# Designing a minibinder for a Rutstroemia serine-rich protein

The surface covered by the binder was formed by two stretches of the target, one near the middle of the chain and one at its C-terminal end. Both offered β-strands with backbone groups available for hydrogen bonding, along with phenylalanine side chains and flanking loops. The target was an extracellular serine-rich protein from an unclassified Rutstroemia, possibly just one domain of it, and the binder was 66 residues long.

Target sequence: MYTSTIAASLLLFSTAFAAYGAADASTTSTTPSSTASTSPSDPTHTILVGKDTLKFTPNVTFANPGTKLEFHFYPQNHSVAQSSFANPCEPNTNGTSFFSGAVPTTEGANVNVFTVDVNDTKPIWFYCGAPTHCKKGMVGAVNVPADGSKTVEQFAVAAAKIDTTVNVANKEFVCVAS

Starting binder: QNLDLTDIQLFLAKDSITIKARVKDAPSSLKQLDAKVVYDDFKGNEQTKTGKANVDKDGYFEFISN

Predicted starting complex, target first:
Amino acid sequence: MYTSTIAASLLLFSTAFAAYGAADASTTSTTPSSTASTSPSDPTHTILVGKDTLKFTPNVTFANPGTKLEFHFYPQNHSVAQSSFANPCEPNTNGTSFFSGAVPTTEGANVNVFTVDVNDTKPIWFYCGAPTHCKKGMVGAVNVPADGSKTVEQFAVAAAKIDTTVNVANKEFVCVAS
Amino acid sequence: QNLDLTDIQLFLAKDSITIKARVKDAPSSLKQLDAKVVYDDFKGNEQTKTGKANVDKDGYFEFISN
Repeated sequence: MYTSTIAASLLLFSTAFAAYGAADASTTSTTPSSTASTSPSDPTHTILVGKDTLKFTPNVTFANPGTKLEFHFYPQNHSVAQSSFANPCEPNTNGTSFFSGAVPTTEGANVNVFTVDVNDTKPIWFYCGAPTHCKKGMVGAVNVPADGSKTVEQFAVAAAKIDTTVNVANKEFVCVAS
Repeated sequence: QNLDLTDIQLFLAKDSITIKARVKDAPSSLKQLDAKVVYDDFKGNEQTKTGKANVDKDGYFEFISN
């Protein structure tokens, strides 16, 4: 009998469905915040991109102006792009939006690190532009409102409704000496 | 001869793309580069932009398509 233990997928092993009601305890709780949050005044806030899972880790960061976000990329092919809360999986069109472009990674952490300066306390919403990743919840935020009016969980729910992710990526970038 | 780049940062605005990067091992004589970028804008339209950017003493440049 090939144990189609897809049943295993059933509820996986996770038991820590902490107060939020997602099954499994078995199937893991609502994706908890990373255990290793930085302090808002720390000069650098590291965010792991796709390490072992389709997630930003942590998926919520609090950062003071003058500090930096530092995105470290893991296999296979991920990116980070800024969106708005209202329109996940596409670039924020109100002003300038950062994006890393695709960062294909074959093993371990990519040597290329993407850095974003934090210039104010306004919320920043971001997503992975790789196909299906944003729809599957690969999103994150910086400086979410303290009153809970906009959460990364709400952002992920909205992202799940988006069928087509805008992958803001350069297809070709070539420089030669003048 | 294509220049090798590090520290690449990309910024998309409604009608432009900005690229900031550092030329790897830039000779001190390098003052300017020609750039070409092909990208999809946020409406899904493919754009090709070319132009020049000045290279500073440390090999950094900012190319703004326009």

All structures and binding outcomes described here came from computation, and none was measured.

In the starting model, the binder's third strand ran alongside target residues Lys171 to Ser178, while its first strand paired with target Ser97 and Phe99. Each round made substitutions in the running best, initially this starting design, and compared the variant with it.

## Round 1: A35L

With A35L, the binder was predicted to bind more weakly than the running best. Binder Ala35, in the third strand, lay against target Phe173. Leucine kept that contact and also reached target Cys175, and binder Leu3 picked up target Ala177. However, binder Phe61 lost both Phe173 and Cys175, and binder Asn2 left target Val174.

The larger side chain may have crowded out an aromatic neighbour that already filled this space. Alanine stayed.

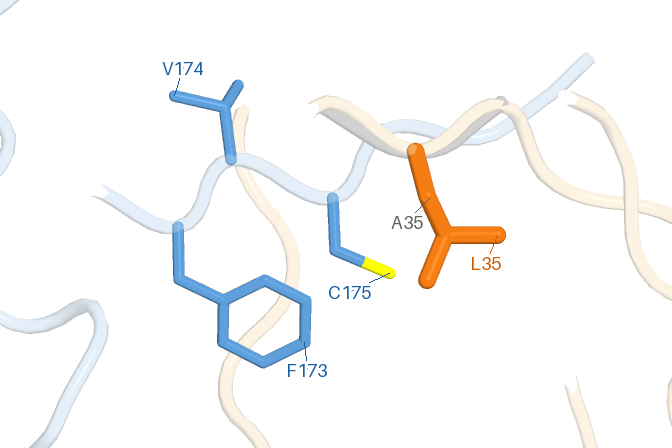
A35L near target Phe173, Val174 and Cys175, with the old binder laid onto the new pose; in the close-ups, the old side chain is gray, the new one orange and the target's residues blue. Only one of the repeated predictions is pictured each time, with dashes for its possible hydrogen bonds; only those that persist from model to model count as bonds in the text.

## Round 2: I19V

I19V left predicted binding about the same. Binder Ile19, in the second strand, rested against target Phe173, and valine did too. Both are branched and hydrophobic, so the ring apparently did not need isoleucine's extra carbon. The running best was unchanged.

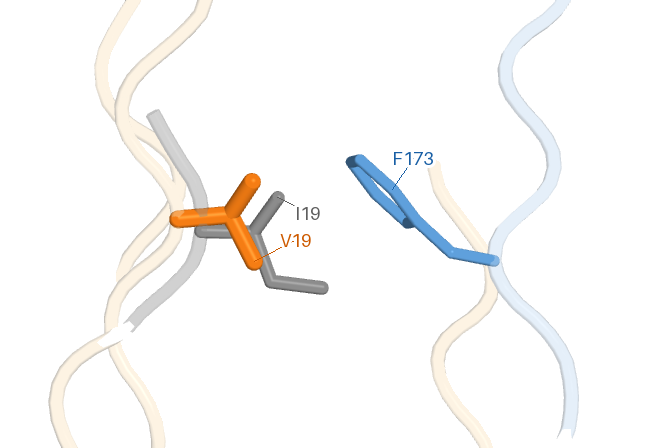
I19V beside target Phe173.

## Round 3: L3Y

The L3Y variant was predicted to bind more weakly. Binder Leu3, in the N-terminal loop, had hydrogen-bonded backbone to backbone with target Cys175 and nestled against Cys175 and Val176. Tyrosine gave up these contacts and met target Ile6 instead.

Binder Ile8 gained target Phe17, and binder Asp34 sat closer against target Ser178. Meanwhile, binder Lys36 lost its salt bridge to target Glu172, and binder Asn2 and Phe61 lost target Val174 and Cys175, respectively. The aromatic ring probably fitted poorly where leucine had anchored the loop, and leucine was retained.

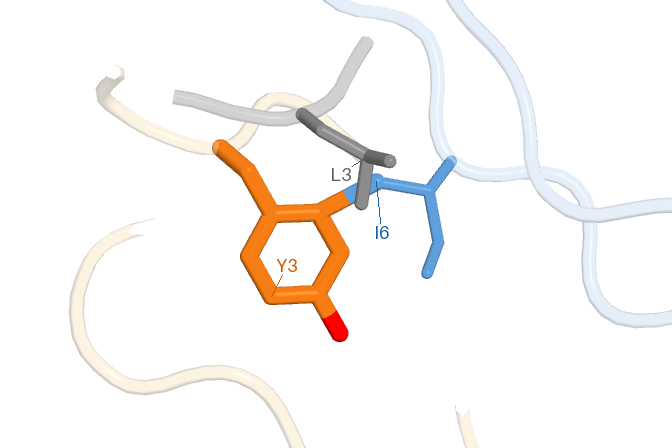
L3Y with target Ile6, the old binder laid onto the new pose.

## Round 4: L10F+L33V

Together, L10F+L33V made no appreciable difference to predicted binding. In the binder's first strand, Phe10 preserved leucine's backbone hydrogen bond and side-chain contact with target Phe99, and added target Asn170. In the third strand, Val33 touched target Cys175 as leucine had. Binder Phe11 lost target Thr96.

Both positions seemed to tolerate another hydrophobic residue, although opposing effects could have cancelled. Neither substitution was carried forward.

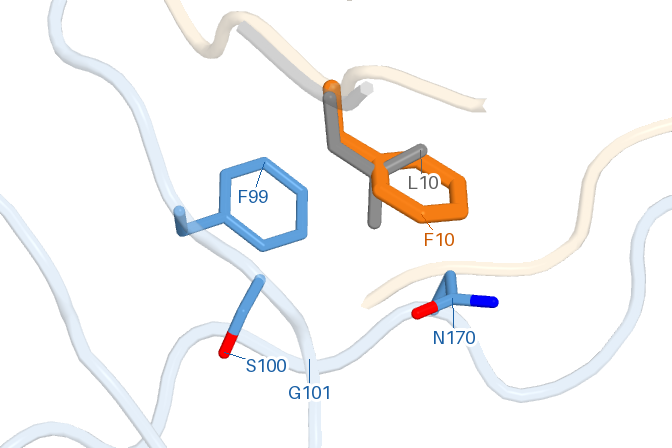
L10F among target Phe99, Ser100, Gly101 and Asn170.

## Round 5: L12Q

L12Q was predicted to make the binder bind much more tightly. Binder Leu12, in the first strand, had made a backbone hydrogen bond to target Ser97 and leaned on target Phe99 and Val168. Glutamine kept only the hydrogen bond, and the pose shifted.

Binder Asp7 now hydrogen-bonded to target Asn112, binder Leu10 reached target Asn170, and binder Phe11 met target Phe114. The side chains of binder Leu10 and Ile17 left target Phe99, and Phe11 left target Thr96.

Glutamine's own contacts did not explain the gain. Replacing a branched hydrophobic side chain with a flexible polar one may have let the strand settle more favorably. This variant became the running best.

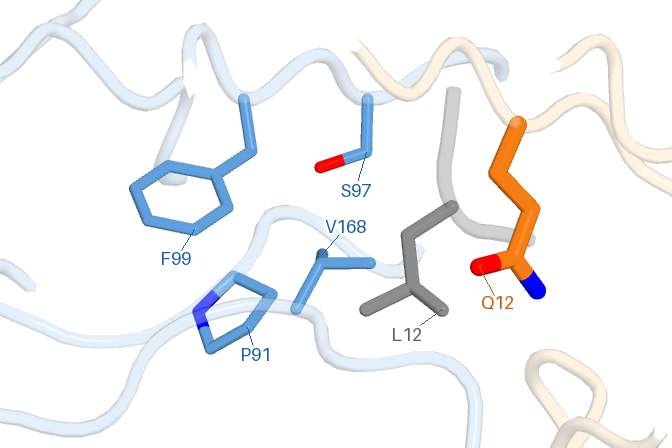
L12Q near target Pro91, Ser97, Phe99 and Val168.

## Round 6: L30M+Y39I

For L30M+Y39I, the prediction was much weaker binding, with no reliable placement on the target. Binder Leu30, in a loop, had touched target Ala177, while binder Tyr39, in the third strand, had lain against target Asn170.

These contacts sat near opposite ends of the long strand pairing. A more flexible methionine or the loss of tyrosine's broad ring could have loosened it, but the effects could not be separated. Both substitutions were dropped.

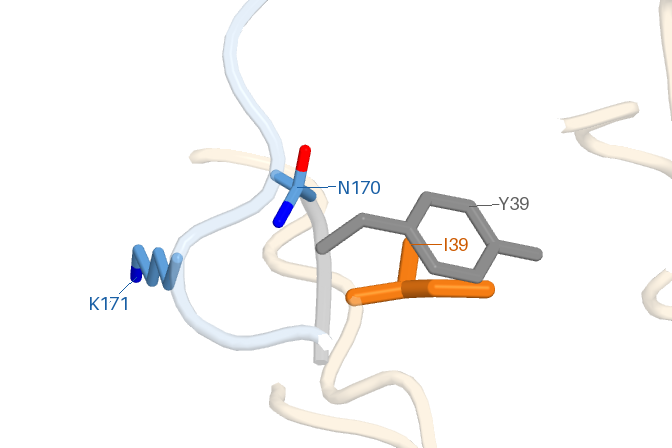
Y39I near target Asn170 and Lys171, the variant laid onto the earlier design's pose.

## Round 7: F42R+Y60V

The binder carrying F42R+Y60V was predicted to bind more tightly. Binder Phe42, in the loop after the third strand, had rested on target Thr93, Thr96 and Ser97. Arginine stayed against Thr93 and hydrogen-bonded to the backbone of target Asn92, Thr93 and Gly95. Binder Tyr60, in the fifth strand, had only grazed target Asn112, and valine made no lasting target contact.

The pose shifted, bringing binder Gln12 against target Val168, binder Ala35 against target Cys175 and binder Lys36 against target Val174. Arginine's hydrogen-bond donors plausibly suited the loop's backbone carbonyls, though this round could not apportion the credit. Both substitutions entered the running best.

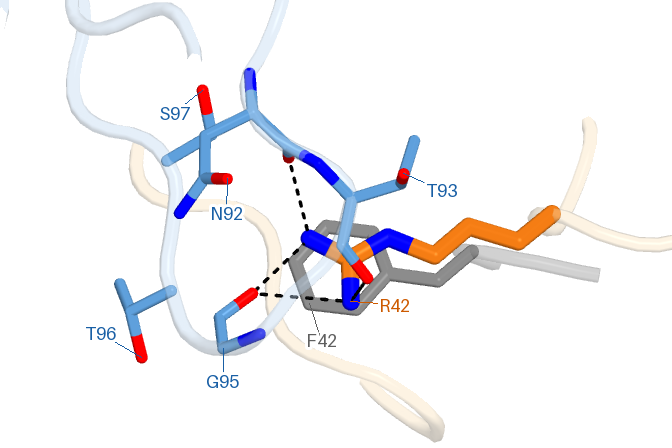
F42R beside target Asn92, Thr93, Gly95, Thr96 and Ser97.

## Round 8: I19V+R42F

I19V+R42F yielded a design predicted to bind more weakly than the running best. Binder Val19 maintained isoleucine's contact with target Phe173. Binder Phe42 lay against target Thr93, Gly95, Thr96 and Ser97, but could not supply arginine's hydrogen bonds. Binder Leu10, Gln12 and Asp40 also lost close contact with target Asn170, Val168 and Lys171, respectively.

Since I19V alone had been neutral in an earlier design, losing arginine was the likelier cause. This suggested that the target loop favored hydrogen bonding over broad aromatic contact. Ile19 and Arg42 remained.

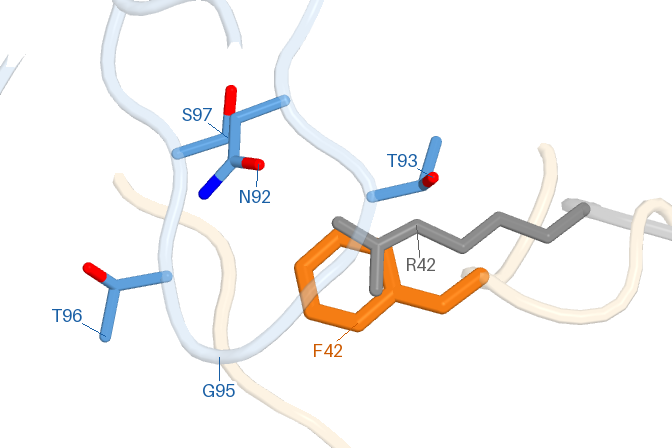
R42F beside target Asn92, Thr93, Gly95, Thr96 and Ser97.

## Round 9: L3W+V38P

After L3W+V38P, the binder was predicted to bind far more weakly, and its pose was uncertain. Binder Leu3 had held target Cys175 and Val176. Binder Val38, in the third strand, had made backbone hydrogen bonds and side-chain contacts with target Lys171 and Glu172.

Proline has no backbone NH to donate and tends to disrupt strands, while tryptophan put a large ring where tyrosine had already fared poorly. Either could have been responsible, and neither was kept.

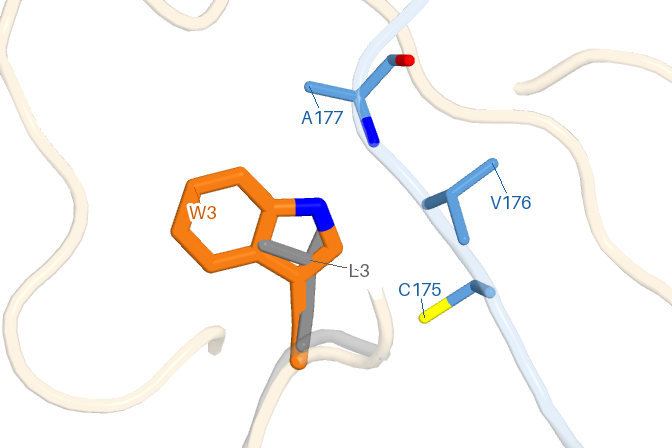
L3W near target Cys175, Val176 and Ala177, the variant laid onto the earlier design's pose.

## Round 10: V38N

V38N alone was predicted to bind much more weakly. Binder Asn38 retained valine's backbone hydrogen bonds to target Lys171 and Glu172, but kept side-chain contact only with Lys171. Binder Lys36 lost its salt bridge to Glu172 and its side-chain contact with target Val174. Binder Asp40 no longer lay as closely against Lys171.

Valine favors strand geometry and can cover the hydrocarbon portions of charged side chains. Asparagine does both less well, which may explain why intact backbone bonds were insufficient. Valine stayed.

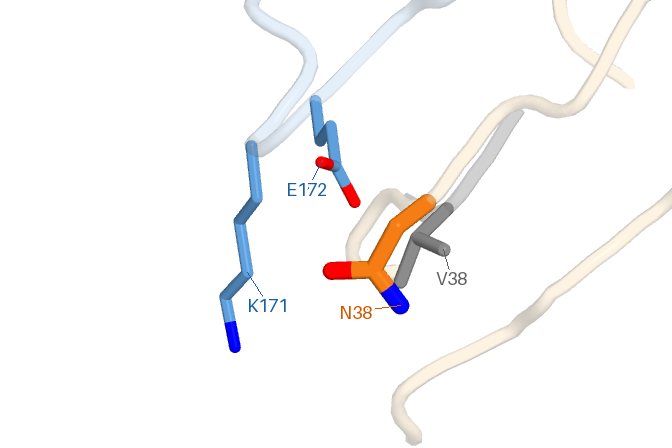
V38N with target Lys171 and Glu172.

## Round 11: A13V+L33W

Much weaker binding was predicted for A13V+L33W, with no dependable arrangement of the complex. Binder Ala13, in the first strand, had brushed target Gly95 and Thr96, and binder Leu33 had sat against target Cys175.

Both replacements added bulk. Tryptophan may have overfilled a position that had accommodated valine, but crowding at position 13 was also possible. The running best stood.

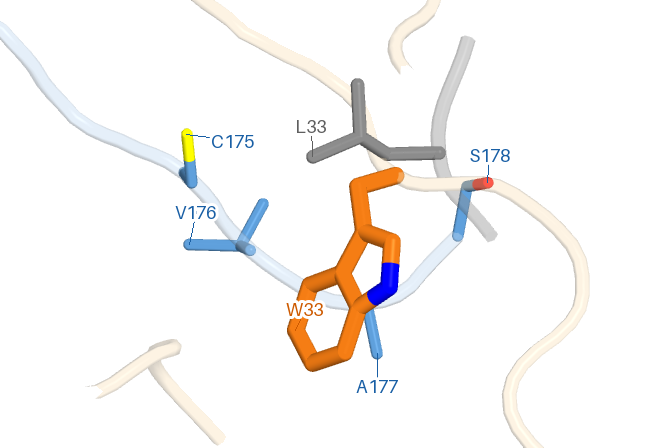
L33W near target Cys175, Val176, Ala177 and Ser178.

## Round 12: Q1M+E46R

The Q1M+E46R design was predicted to bind far more weakly and could not be placed with confidence. Binder Gln1, at the N-terminus, had made only glancing contact with target Cys175 and Val176. Binder Glu46, in the fourth strand, had formed a salt bridge with target Lys171.

Putting a positive charge opposite that lysine was the more plausible problem, although methionine was not tested separately. Both substitutions were discarded.

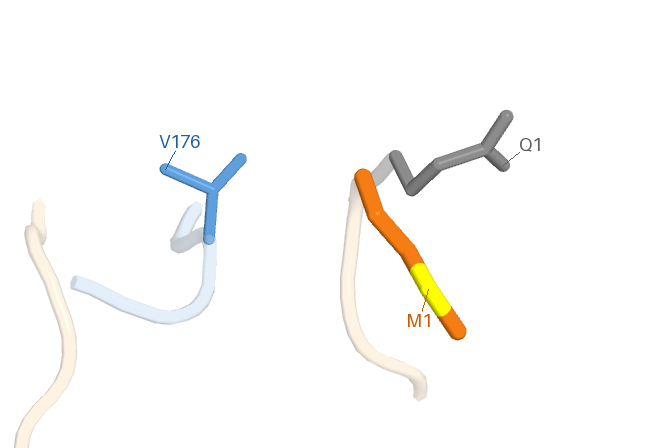
Q1M near target Val176, the variant laid onto the earlier design's pose.

## Round 13: D40N

With D40N, the binder was predicted to bind much more weakly. Binder Asp40, in the third strand, had lain against target Lys171 and formed a salt bridge with it. Asparagine offered only a hydrogen bond. Further along the strand, binder Ala35 lost target Cys175, and binder Lys36 lost side-chain contact with target Val174.

Because aspartate and asparagine are nearly the same shape, the result pointed to the negative charge as the important feature. Aspartate was retained.

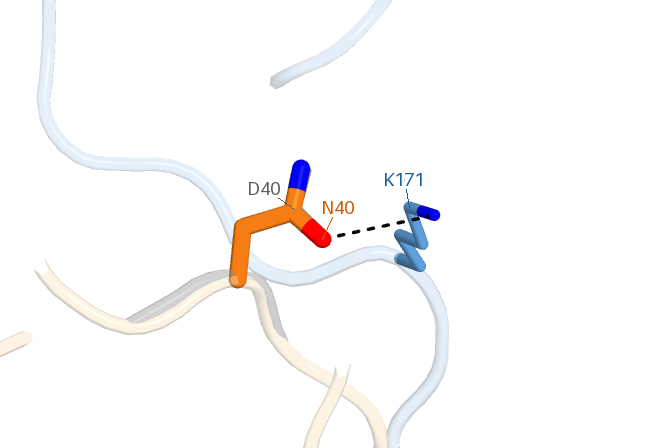
D40N with target Lys171, the old binder laid onto the new pose.

## Round 14: R22K+L33E

R22K+L33E gave a variant predicted to bind far more weakly, with no trustworthy pose. Binder Arg22, in the second strand, had only skimmed target Asn112, and lysine preserved its charge. Glutamate placed a carboxylate where binder Leu33 had made nonpolar contact with target Cys175.

The cost of burying that charge was a reasonable suspect, though it was not isolated. Neither substitution was adopted.

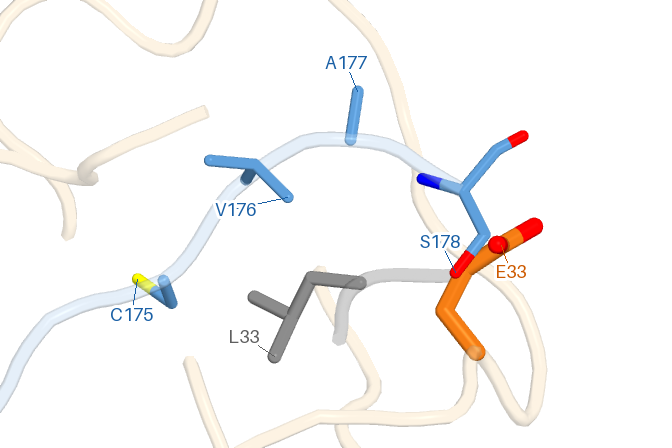
L33E near target Cys175, Val176, Ala177 and Ser178, the variant laid onto the earlier design's pose.

## Round 15: Q9W

Q9W was predicted to bind much more weakly. Binder Gln9, in the first strand, had touched target Ser100 and Phe114, and tryptophan touched the same residues. Elsewhere, binder Ala35 lost target Cys175.

These small contact changes did not account for so large a drop. Glutamine stayed.

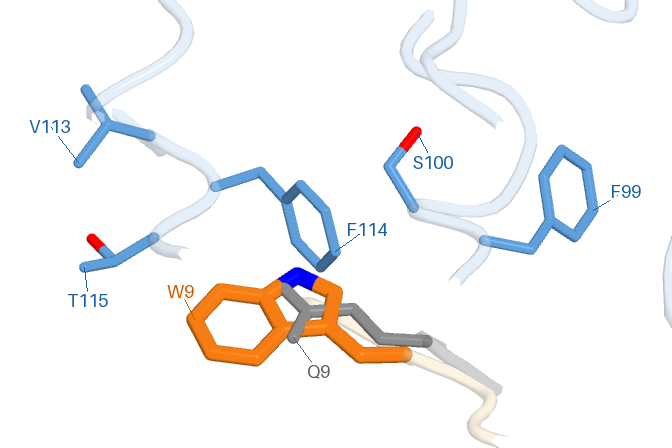
Q9W among target Phe99, Ser100, Val113, Phe114 and Thr115.

## The final design

The best design overall carried L12Q+F42R+Y60V. It was predicted to bind much more tightly than the starting binder, and its interface was modelled with confidence.

Final binder: QNLDLTDIQLFQAKDSITIKARVKDAPSSLKQLDAKVVYDDRKGNEQTKTGKANVDKDGVFEFISN

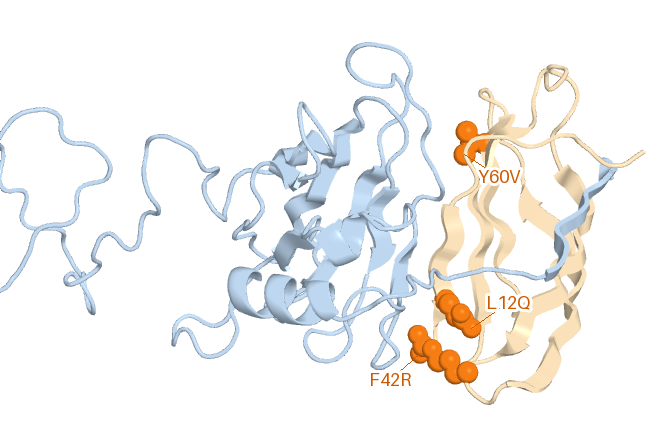
The whole final complex, with the target pale blue, the binder pale orange and the side chains that differ from the start as orange spheres.

## What this target wants from a binder

The predictions favored backbone pairing along both target stretches. Binder Gln32, Asp34, Lys36 and Val38 paired with the stretch from target Lys171 to Ser178, joined by binder Leu3 at Cys175. Binder Leu10 and Gln12 paired with target Phe99 and Ser97, while binder Phe11 lay against target Phe98 and Phe114.

Around target Phe173 and Cys175, the models preferred hydrophobic side chains of fitting size: leucine at binder position 3, alanine at 35, isoleucine or valine at 19, and leucine or apparently valine at 33. Binder Leu5, Val37, Phe61 and Phe63 completed that patch.

Target Lys171 favored a negative charge at binder position 40, and probably at 46, with strand-forming valine at 38. Binder Lys36 complemented target Glu172. Glutamine was preferred to leucine at binder position 12, and arginine at 42 appeared to suit the backbone of the target loop from Asn92 to Gly95.

The predictions argued against extra bulk at binder positions 3, 9 and 35, asparagine at 38, and neutralizing 40. Proline at 38, tryptophan or glutamate at 33, and arginine at 46 were also disfavored, though each was tested only alongside another substitution.